A binder for this site on the XRE family transcriptional regulator from Eubacteriales faced a mixed chemical problem. The target's helices presented a long stretch of leucine, valine and phenylalanine, interrupted and bordered by acids, amides and lysines. Covering such a surface means shielding nonpolar groups from water without leaving polar ones stranded.

Target sequence: MALQKNLADSMAAIRTERKKSLSEFAEELSISRSSLQDILKGKSNPTLSTVELIAKQLEVDPLMLLSCSKSEMHATVYLAHLLDWFQQLSIEQQQEFAAAVDTLFAILIGHKKEGKL

Starting binder, 71 residues in three helices: GEERRRARRRRLVDRVLIRLLAIQVALVALLTGGDDDAVDREEERLARLLRRQSPRAVPSFRRKVREFRAQ

In silico complex, binder last:
């Protein structure tokens, strides 16, 4: 039951992040719309082979689909996009971004020291 | 050469990840008025996220969170 719910939630999160209709998502996964609906309801008990095929088509780790909550999957996908963008920056831009982030953290530390957090 | 450049970029990635996630924990502290249970839950949630992406960065992330909380 937990694995079926996690699969449902993870797939729902990915569909939302990729802005796919139910029909578009089913086509991408090469499964029927009704099969996808059963999975998303958390009532389907697909085979491990089916889960692996779904994960392959989505380009995610099948273990992530089964172990991540909905919110964790959203965060994971978002983070992966952020890291792809970051890696496209020049080394100089990456260093500037890292320094800016260090500055933000230092501001929060300073604010807490003053008792304002 | 190429090996050294990749290592430098991985370290920058980890540095940014550690700081961004630690900032998120600090923001939870701000938004909840220092609710230790809420901060604990967020730290653990983000540690799980970071472990999947860069497990070697998790100890540094926890140190940064402790640094913030000790103030």
């Amino acid at each position: 039951m937990a694995l079926q719910k996690n699969l449902a939630d993870s797939m729902a999160a990915i569909r939302t992040e990729r802005k796919k209709s139910l029909s578009e998502f089913a086509e991408e996964l090469s499964i029927s719309r009704s099969s996808l609906q059963d999975i998303l309801k958390g009532k389907s008990n697909p085979t491990l082979s089916t889960v692996e095929l779904i994960a392959k088509q989505l380009e995610v780790d099948p273990l992530m689909l089964l172990s991540c909550s909905k919110s964790e999957m959203h965060a994971t996908v978002y983070l992966a996009h952020l890291l792809d963008w970051f890696q496209q920056l020049s080394i100089e831009q990456q260093q500037e971004f890292a320094a800016a982030v260090d500055t933000l953290f230092a501001i929060l530390i300073g604010h807490k020291k003053e008792g304002k957090l | 050469g190429e090996e050294r450049r990749r290592a430098r970029r991985r370290r920058l990635v980890d540095r940014v990840l550690i700081r961004l996630l630690a900032i998120q924990v600090a923001l939870v502290a701000l938004l909840t008025g220092g609710d230790d249970d809420a901060v604990d839950r967020e730290e653990e949630r983000l540690a799980r996220l970071l472990r999947r992406q860069s497990p070697r960065a998790v100890p540094s992330f926890r140190r940064k969170v402790r640094e913030f909380r000790a103030q």

All structures and outcomes here were computed, and none of the estimated effects on binding has been checked by experiment. Each step applied one or more replacements to the running best, which was initially the starting binder.

## Step 1: F68M

The predicted grip of the F68M variant on the target loosened sharply. On the binder's third helix, F68 had nestled among the target's F105, L108, I109, K112 and L117, whereas the methionine version could not be placed reliably. Methionine is nonpolar too, so the loss suggested that the ring's breadth and rigidity mattered. F68 stayed.

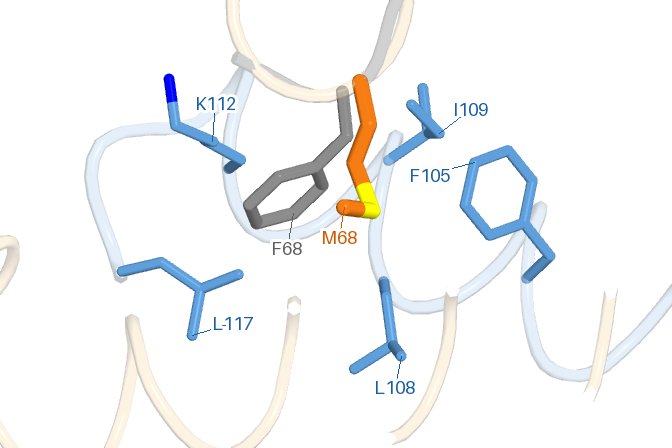
F68M overlaid on the earlier pose, with the old side chain gray, the new one orange, and target F105, L108, I109, K112 and L117 blue. Only one of the repeated predictions is pictured each time, with dashes for its possible hydrogen bonds; the text follows the consensus of the predictions, so the two can differ.

## Step 2: L17I+L49K+K64L+E67L

The L17I+L49K+K64L+E67L variant's predicted affinity sank far below the running best, with no dependable binding geometry. Binder L17 had rested against target L79 and L83, L49 against A75, T76 and L79, and K64 against F105, while E67 only grazed the surface. Putting lysine into the uncharged surroundings of position 49 was a plausible culprit, though it was not isolated.

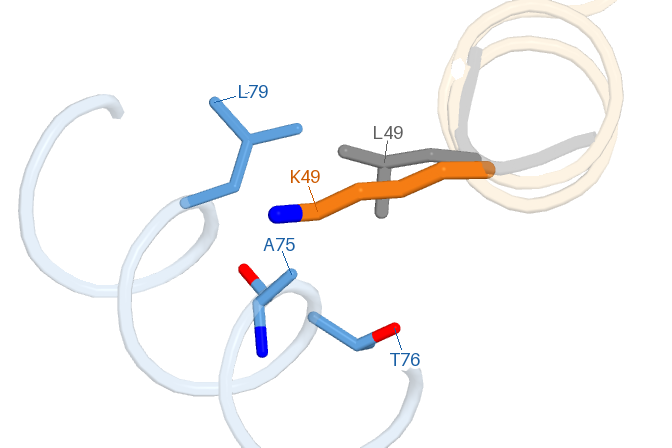
L49K overlaid on the earlier pose, beside target A75, T76 and L79.

## Step 3: L20V+I23Y+R52W+Q53Y

The binder bearing L20V+I23Y+R52W+Q53Y badly underperformed the running best in the predictions. Binder L20 had covered target V101, I23 had met L104, F105 and L108, and Q53 had touched L83; R52 was only loosely involved. Three new aromatic side chains may have crowded the interface, but no trustworthy complex emerged to show it.

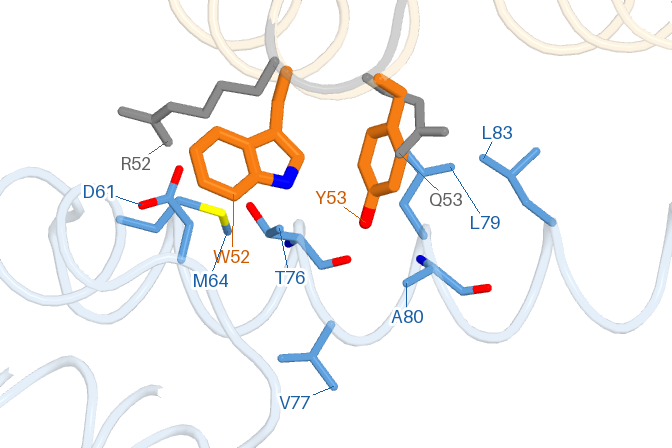
R52W and Q53Y overlaid on the earlier pose, near target M64, T76, L79 and L83.

## Step 4: I23R

With I23R alone, the modelled grip became far weaker, and the binder's placement was uncertain. This first-helix isoleucine had faced target L104, F105 and L108. None of those side chains can compensate a charge, so burying arginine there probably cost hydration and returned little.

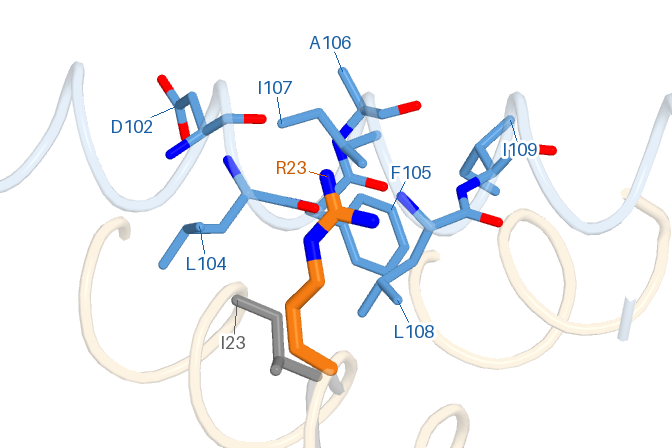
I23R overlaid on the earlier pose, facing target L104, F105 and L108.

## Step 5: R19F

The R19F variant's computed affinity fell far below the running best. Binder R19 had lain across target V101 and formed a salt bridge with D102; with phenylalanine, no convincing complex remained. A rigid, bulky ring may have fitted poorly beside that acid. This result alone could not separate the cost of adding the ring from that of losing the charge.

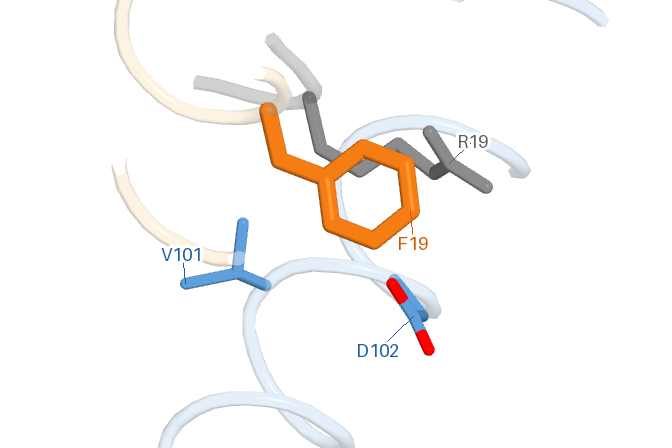
R19F beside target V101 and D102.

## Step 6: V16R+L17I+F68R

The binder bearing V16R+L17I+F68R was predicted to do much worse than the running best and had no clear docking position. Binder V16 had sat against target F86, F97 and A98, with L17 on the neighboring leucines. Arginines at 16 and 68 brought charge into two largely nonpolar patches, a likelier problem than the conservative L17I.

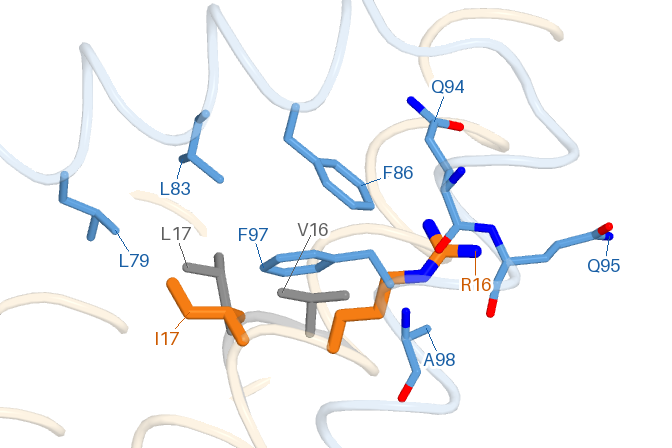
V16R and L17I overlaid on the earlier pose, among target L79, L83, F86, F97 and A98.

## Step 7: E67D

The predicted grip of the E67D variant loosened. Binder E67 had only brushed target F105 and I109, and the shorter aspartate made no lasting contact. Next door, binder F68 lost its contact with F105. Since the charge was unchanged, the cost may have come indirectly, through the seating of that ring. The starting binder remained the running best.

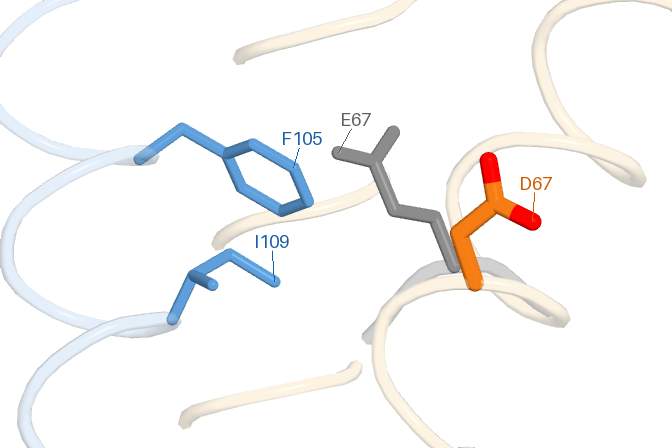
E67D near target F105 and I109.

## Step 8: R9E+A22V+Q71R

The R9E+A22V+Q71R variant's expected affinity dropped far below the running best, leaving its contacts unresolved. Binder R9 had hydrogen-bonded to the target's L89 backbone and Q94 while leaning on I91. A22 had faced target F105, and the terminal Q71 had met I109, K112 and K113. Glutamate cannot donate hydrogen bonds as arginine does, although crowding at 22 or repulsion from the target's lysines could also have contributed.

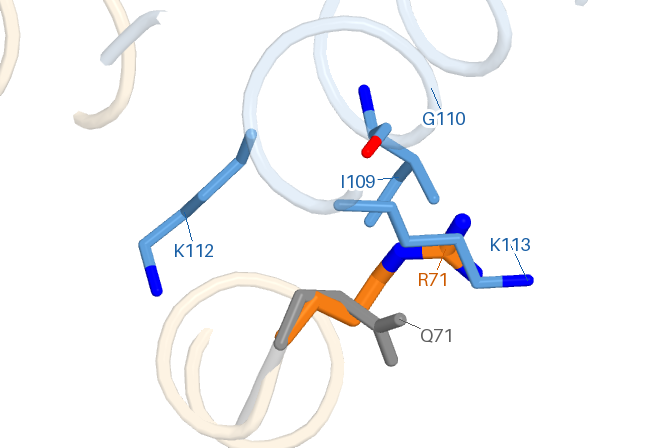
Q71R overlaid on the earlier pose, beside target I109, K112 and K113.

## Step 9: R9Q+L20I+R52T

The binder bearing R9Q+L20I+R52T underperformed the running best in the modelling. Its Q9 merely skimmed target Q87 and Q94, giving up arginine's hydrogen bonds. I20 still covered target V101, T52 settled against M64 and T76, and further contacts appeared elsewhere. The lost hydrogen bonds may have outweighed this extra packing, and the set was dropped.

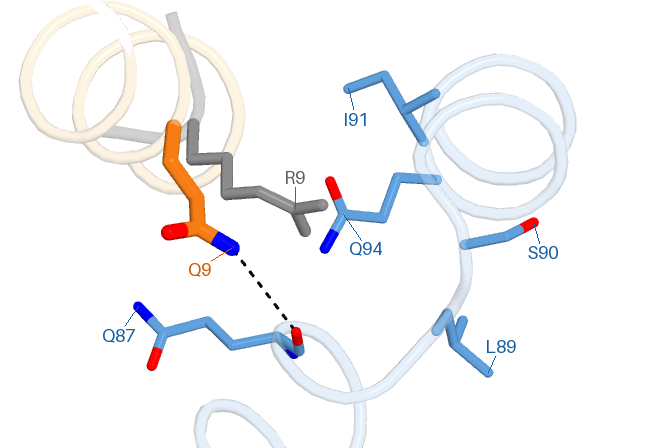
R9Q near target Q87, L89, I91 and Q94.

## Step 10: L20V+I23L+A47V+Q53R

The computed grip of the L20V+I23L+A47V+Q53R variant slackened, and the binder shifted on the target. Its V20 met target L83 instead of V101, L23 added V101 to the old contacts, and R53 gained a salt bridge to D84 and a hydrogen bond to the A80 backbone. V47 stayed clear of the target.

Elsewhere, binder V13 left target F86, R15 lost its bridge to D102, and A26 left L108. The attractive new interactions apparently did not repay the disturbance along the first helix.

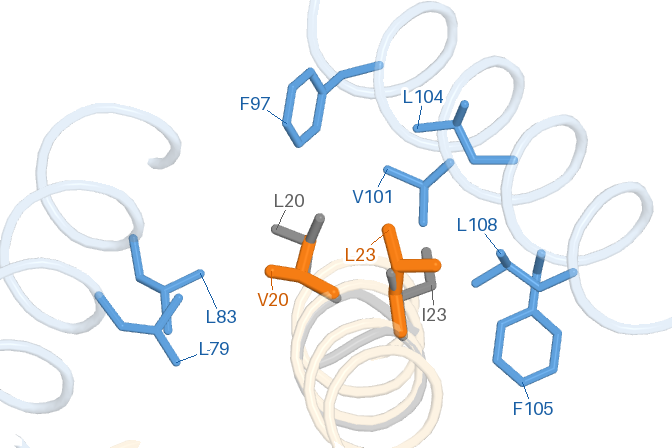
I23L and L20V with the old binder overlaid on the new pose, near target L83, V101, L104, F105 and L108.

## Step 11: R9Y+V16I+R52T+K64R

The R9Y+V16I+R52T+K64R variant's affinity was predicted to sink far below the running best. Tyrosine may have failed to reproduce binder R9's hydrogen bonds, or isoleucine may have overfilled the space by target F86, F97 and A98. Without a reliable complex, neither could be distinguished from effects at binder positions 52 and 64.

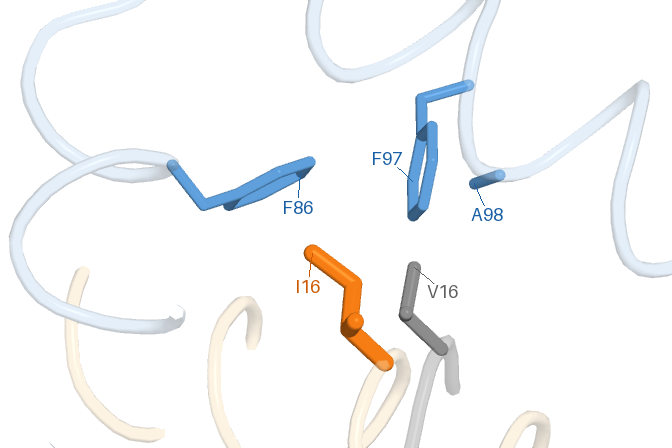
V16I against target F86, F97 and A98.

## Step 12: R8N+R9F+L49F

The binder bearing R8N+R9F+L49F fell far short of the running best in predicted binding, with no settled placement. Binder R8 had only grazed target I91, making the other replacements stronger suspects. F9 had no side-chain donors for target L89 or Q94, and F49 brought extra bulk toward A75, T76 and L79.

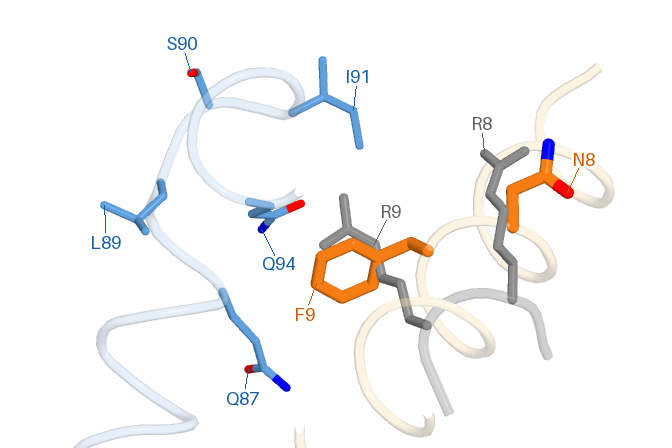
R9F and R8N near target L89, I91 and Q94.

## Step 13: V13R

The predicted grip of the V13R variant tightened, making it the running best. On the binder's first helix, valine had reached only target F86, whereas arginine lay against both L83 and F86. No salt bridge appeared, so the benefit probably came from reach: arginine's long hydrocarbon stem can cover nonpolar surface while its charged tip stays in water.

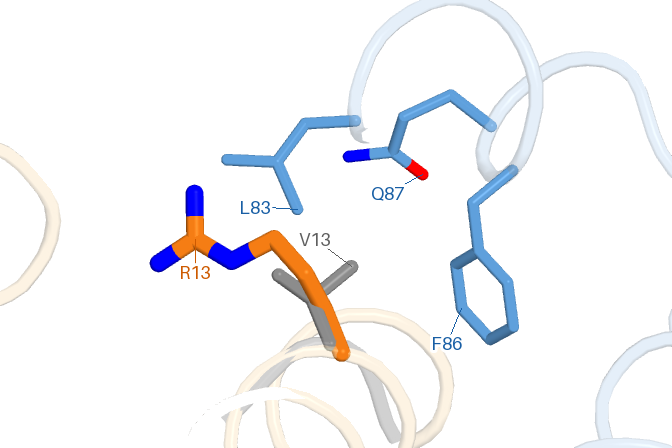
V13R beside target L83, F86 and Q87.

## Step 14: R19K

The R19K variant's modelled affinity stayed about level with the running best. Lysine preserved the salt bridge to target D102 but gave up V101. Binder L12 gained target Q94, while R8 and R15 lost packing against I91 and A98. The two flexible cations seemed roughly interchangeable here, and R19 was retained.

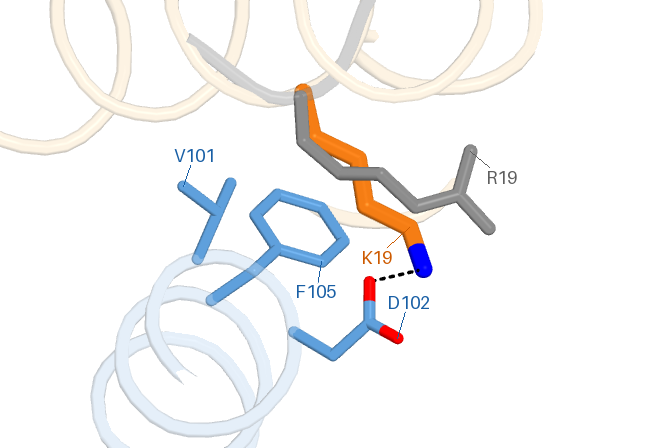
R19K near target V101, D102 and F105.

## Step 15: R45N

The binder bearing R45N was predicted to perform like the running best. On the second helix, R45 had made only glancing contact with target A75, and asparagine made no persistent contact. There was apparently little to lose, and the replacement was not carried forward.

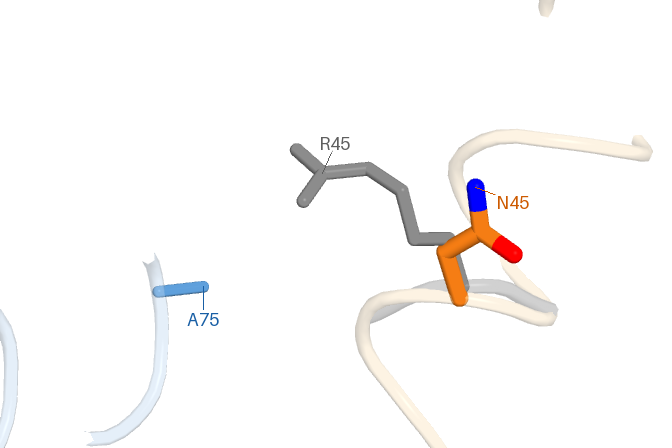
R45N near target A75.

## Step 16: R19G+R45S+L49V

The computed grip of the R19G+R45S+L49V variant grew firmer, and all three replacements were kept. Binder S45 hydrogen-bonded to target E72, while V49 sat against E72 and A75, releasing T76 and L79. Binder L21 picked up L79, I23 reached V101, and R52 traded a salt bridge with E72 for a hydrogen bond to S67.

G19 hardly touched target V101 and could not bridge to D102, so that bridge was dispensable in this combination. Smaller side chains may have let the helices seat better, but no single replacement could claim the gain.

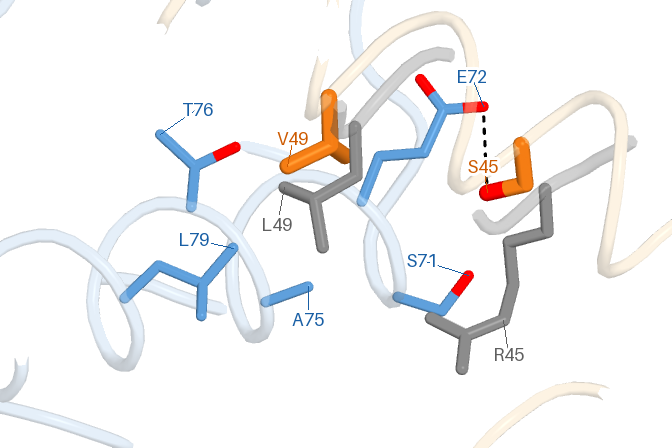
L49V and R45S beside target E72, A75, T76 and L79.

## Step 17: A38E+L50A+Q53V+K64R

The A38E+L50A+Q53V+K64R variant's predicted affinity rose above the running best, and the set was carried forward. Binder V53 met target T76, where glutamine had met L83, and binder V49 and R52 also closed onto T76. R64 kept target F105, and R13 added Q87, although the I23 contact with V101 and the R52 bond to S67 dropped out.

Closer packing around the threonine was a reasonable explanation. Binder E38 and A50 made no sustained target contact, so the contacts could not explain any part they played.

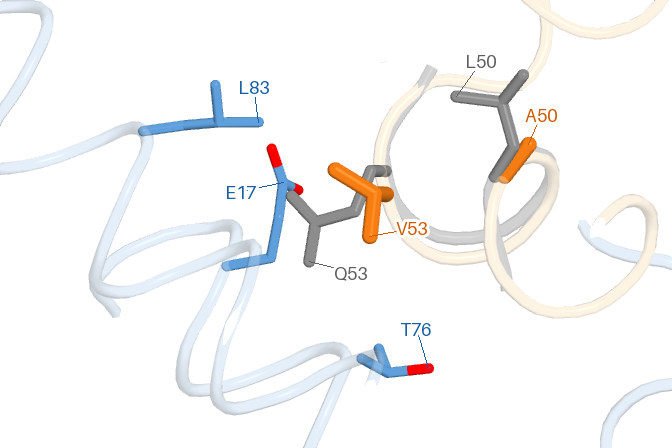
Q53V and L50A with the old binder overlaid on the new pose, showing target E17, T76 and L83.

## Step 18: D37E

The binder bearing D37E performed much like the running best in the predictions. Neither acid at this second-helix position engaged the target steadily, so an extra methylene presumably made little difference. D37 stayed.

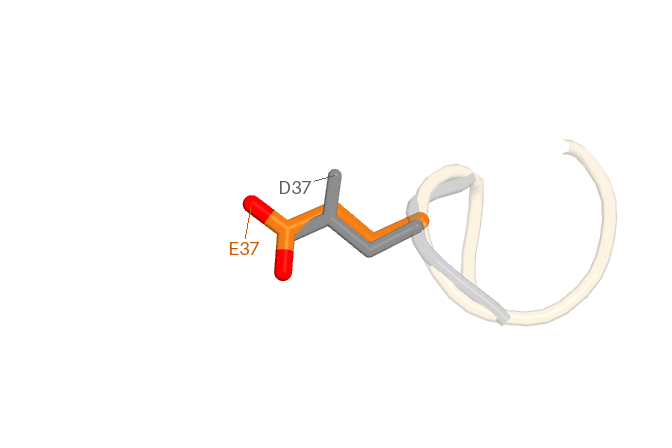
D37E, with no target residue close enough to be drawn.

## What the predictions favored

The best design came from step 17 and carried V13R+R19G+A38E+R45S+L49V+L50A+Q53V+K64R. It was predicted to bind far better than the start, with a confidently modelled interface.

Final sequence: GEERRRARRRRLRDRVLIGLLAIQVALVALLTGGDDDEVDREEESLARVARRVSPRAVPSFRRRVREFRAQ

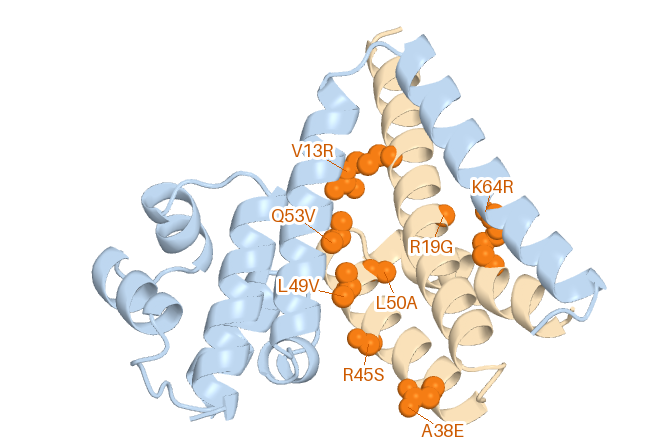
The final complex, with the target pale blue, the binder pale orange, and side chains that differ from the start as orange spheres.

The predictions favored a nonpolar face on the binder's first helix: L12 and V16 around target F86, L17 and L21 at L79, L20 at V101, and I23 at L104, F105 and L108. Binder F68 covered the adjoining patch with an aromatic ring. Arginines flanked this core, with binder R9 hydrogen-bonding to target L89 and Q94, R13 stretching over L83, F86 and Q87, and R15 pairing with D102. On the second helix, the favored combination placed compact S45, V49 and V53 against the target's E72 to T76 stretch, while R48 and R52 formed salt bridges with E72.

The clearest things to avoid, each tested alone, were arginine at binder position 23, phenylalanine at 19, methionine at 68 and, less severely, aspartate at 67. Every variant that replaced R9 or enlarged V16 also fared worse, though always alongside other replacements. Overall, the predictions favored preserving the fitted nonpolar core and placing long charged side chains where their tips could reach water or a polar partner.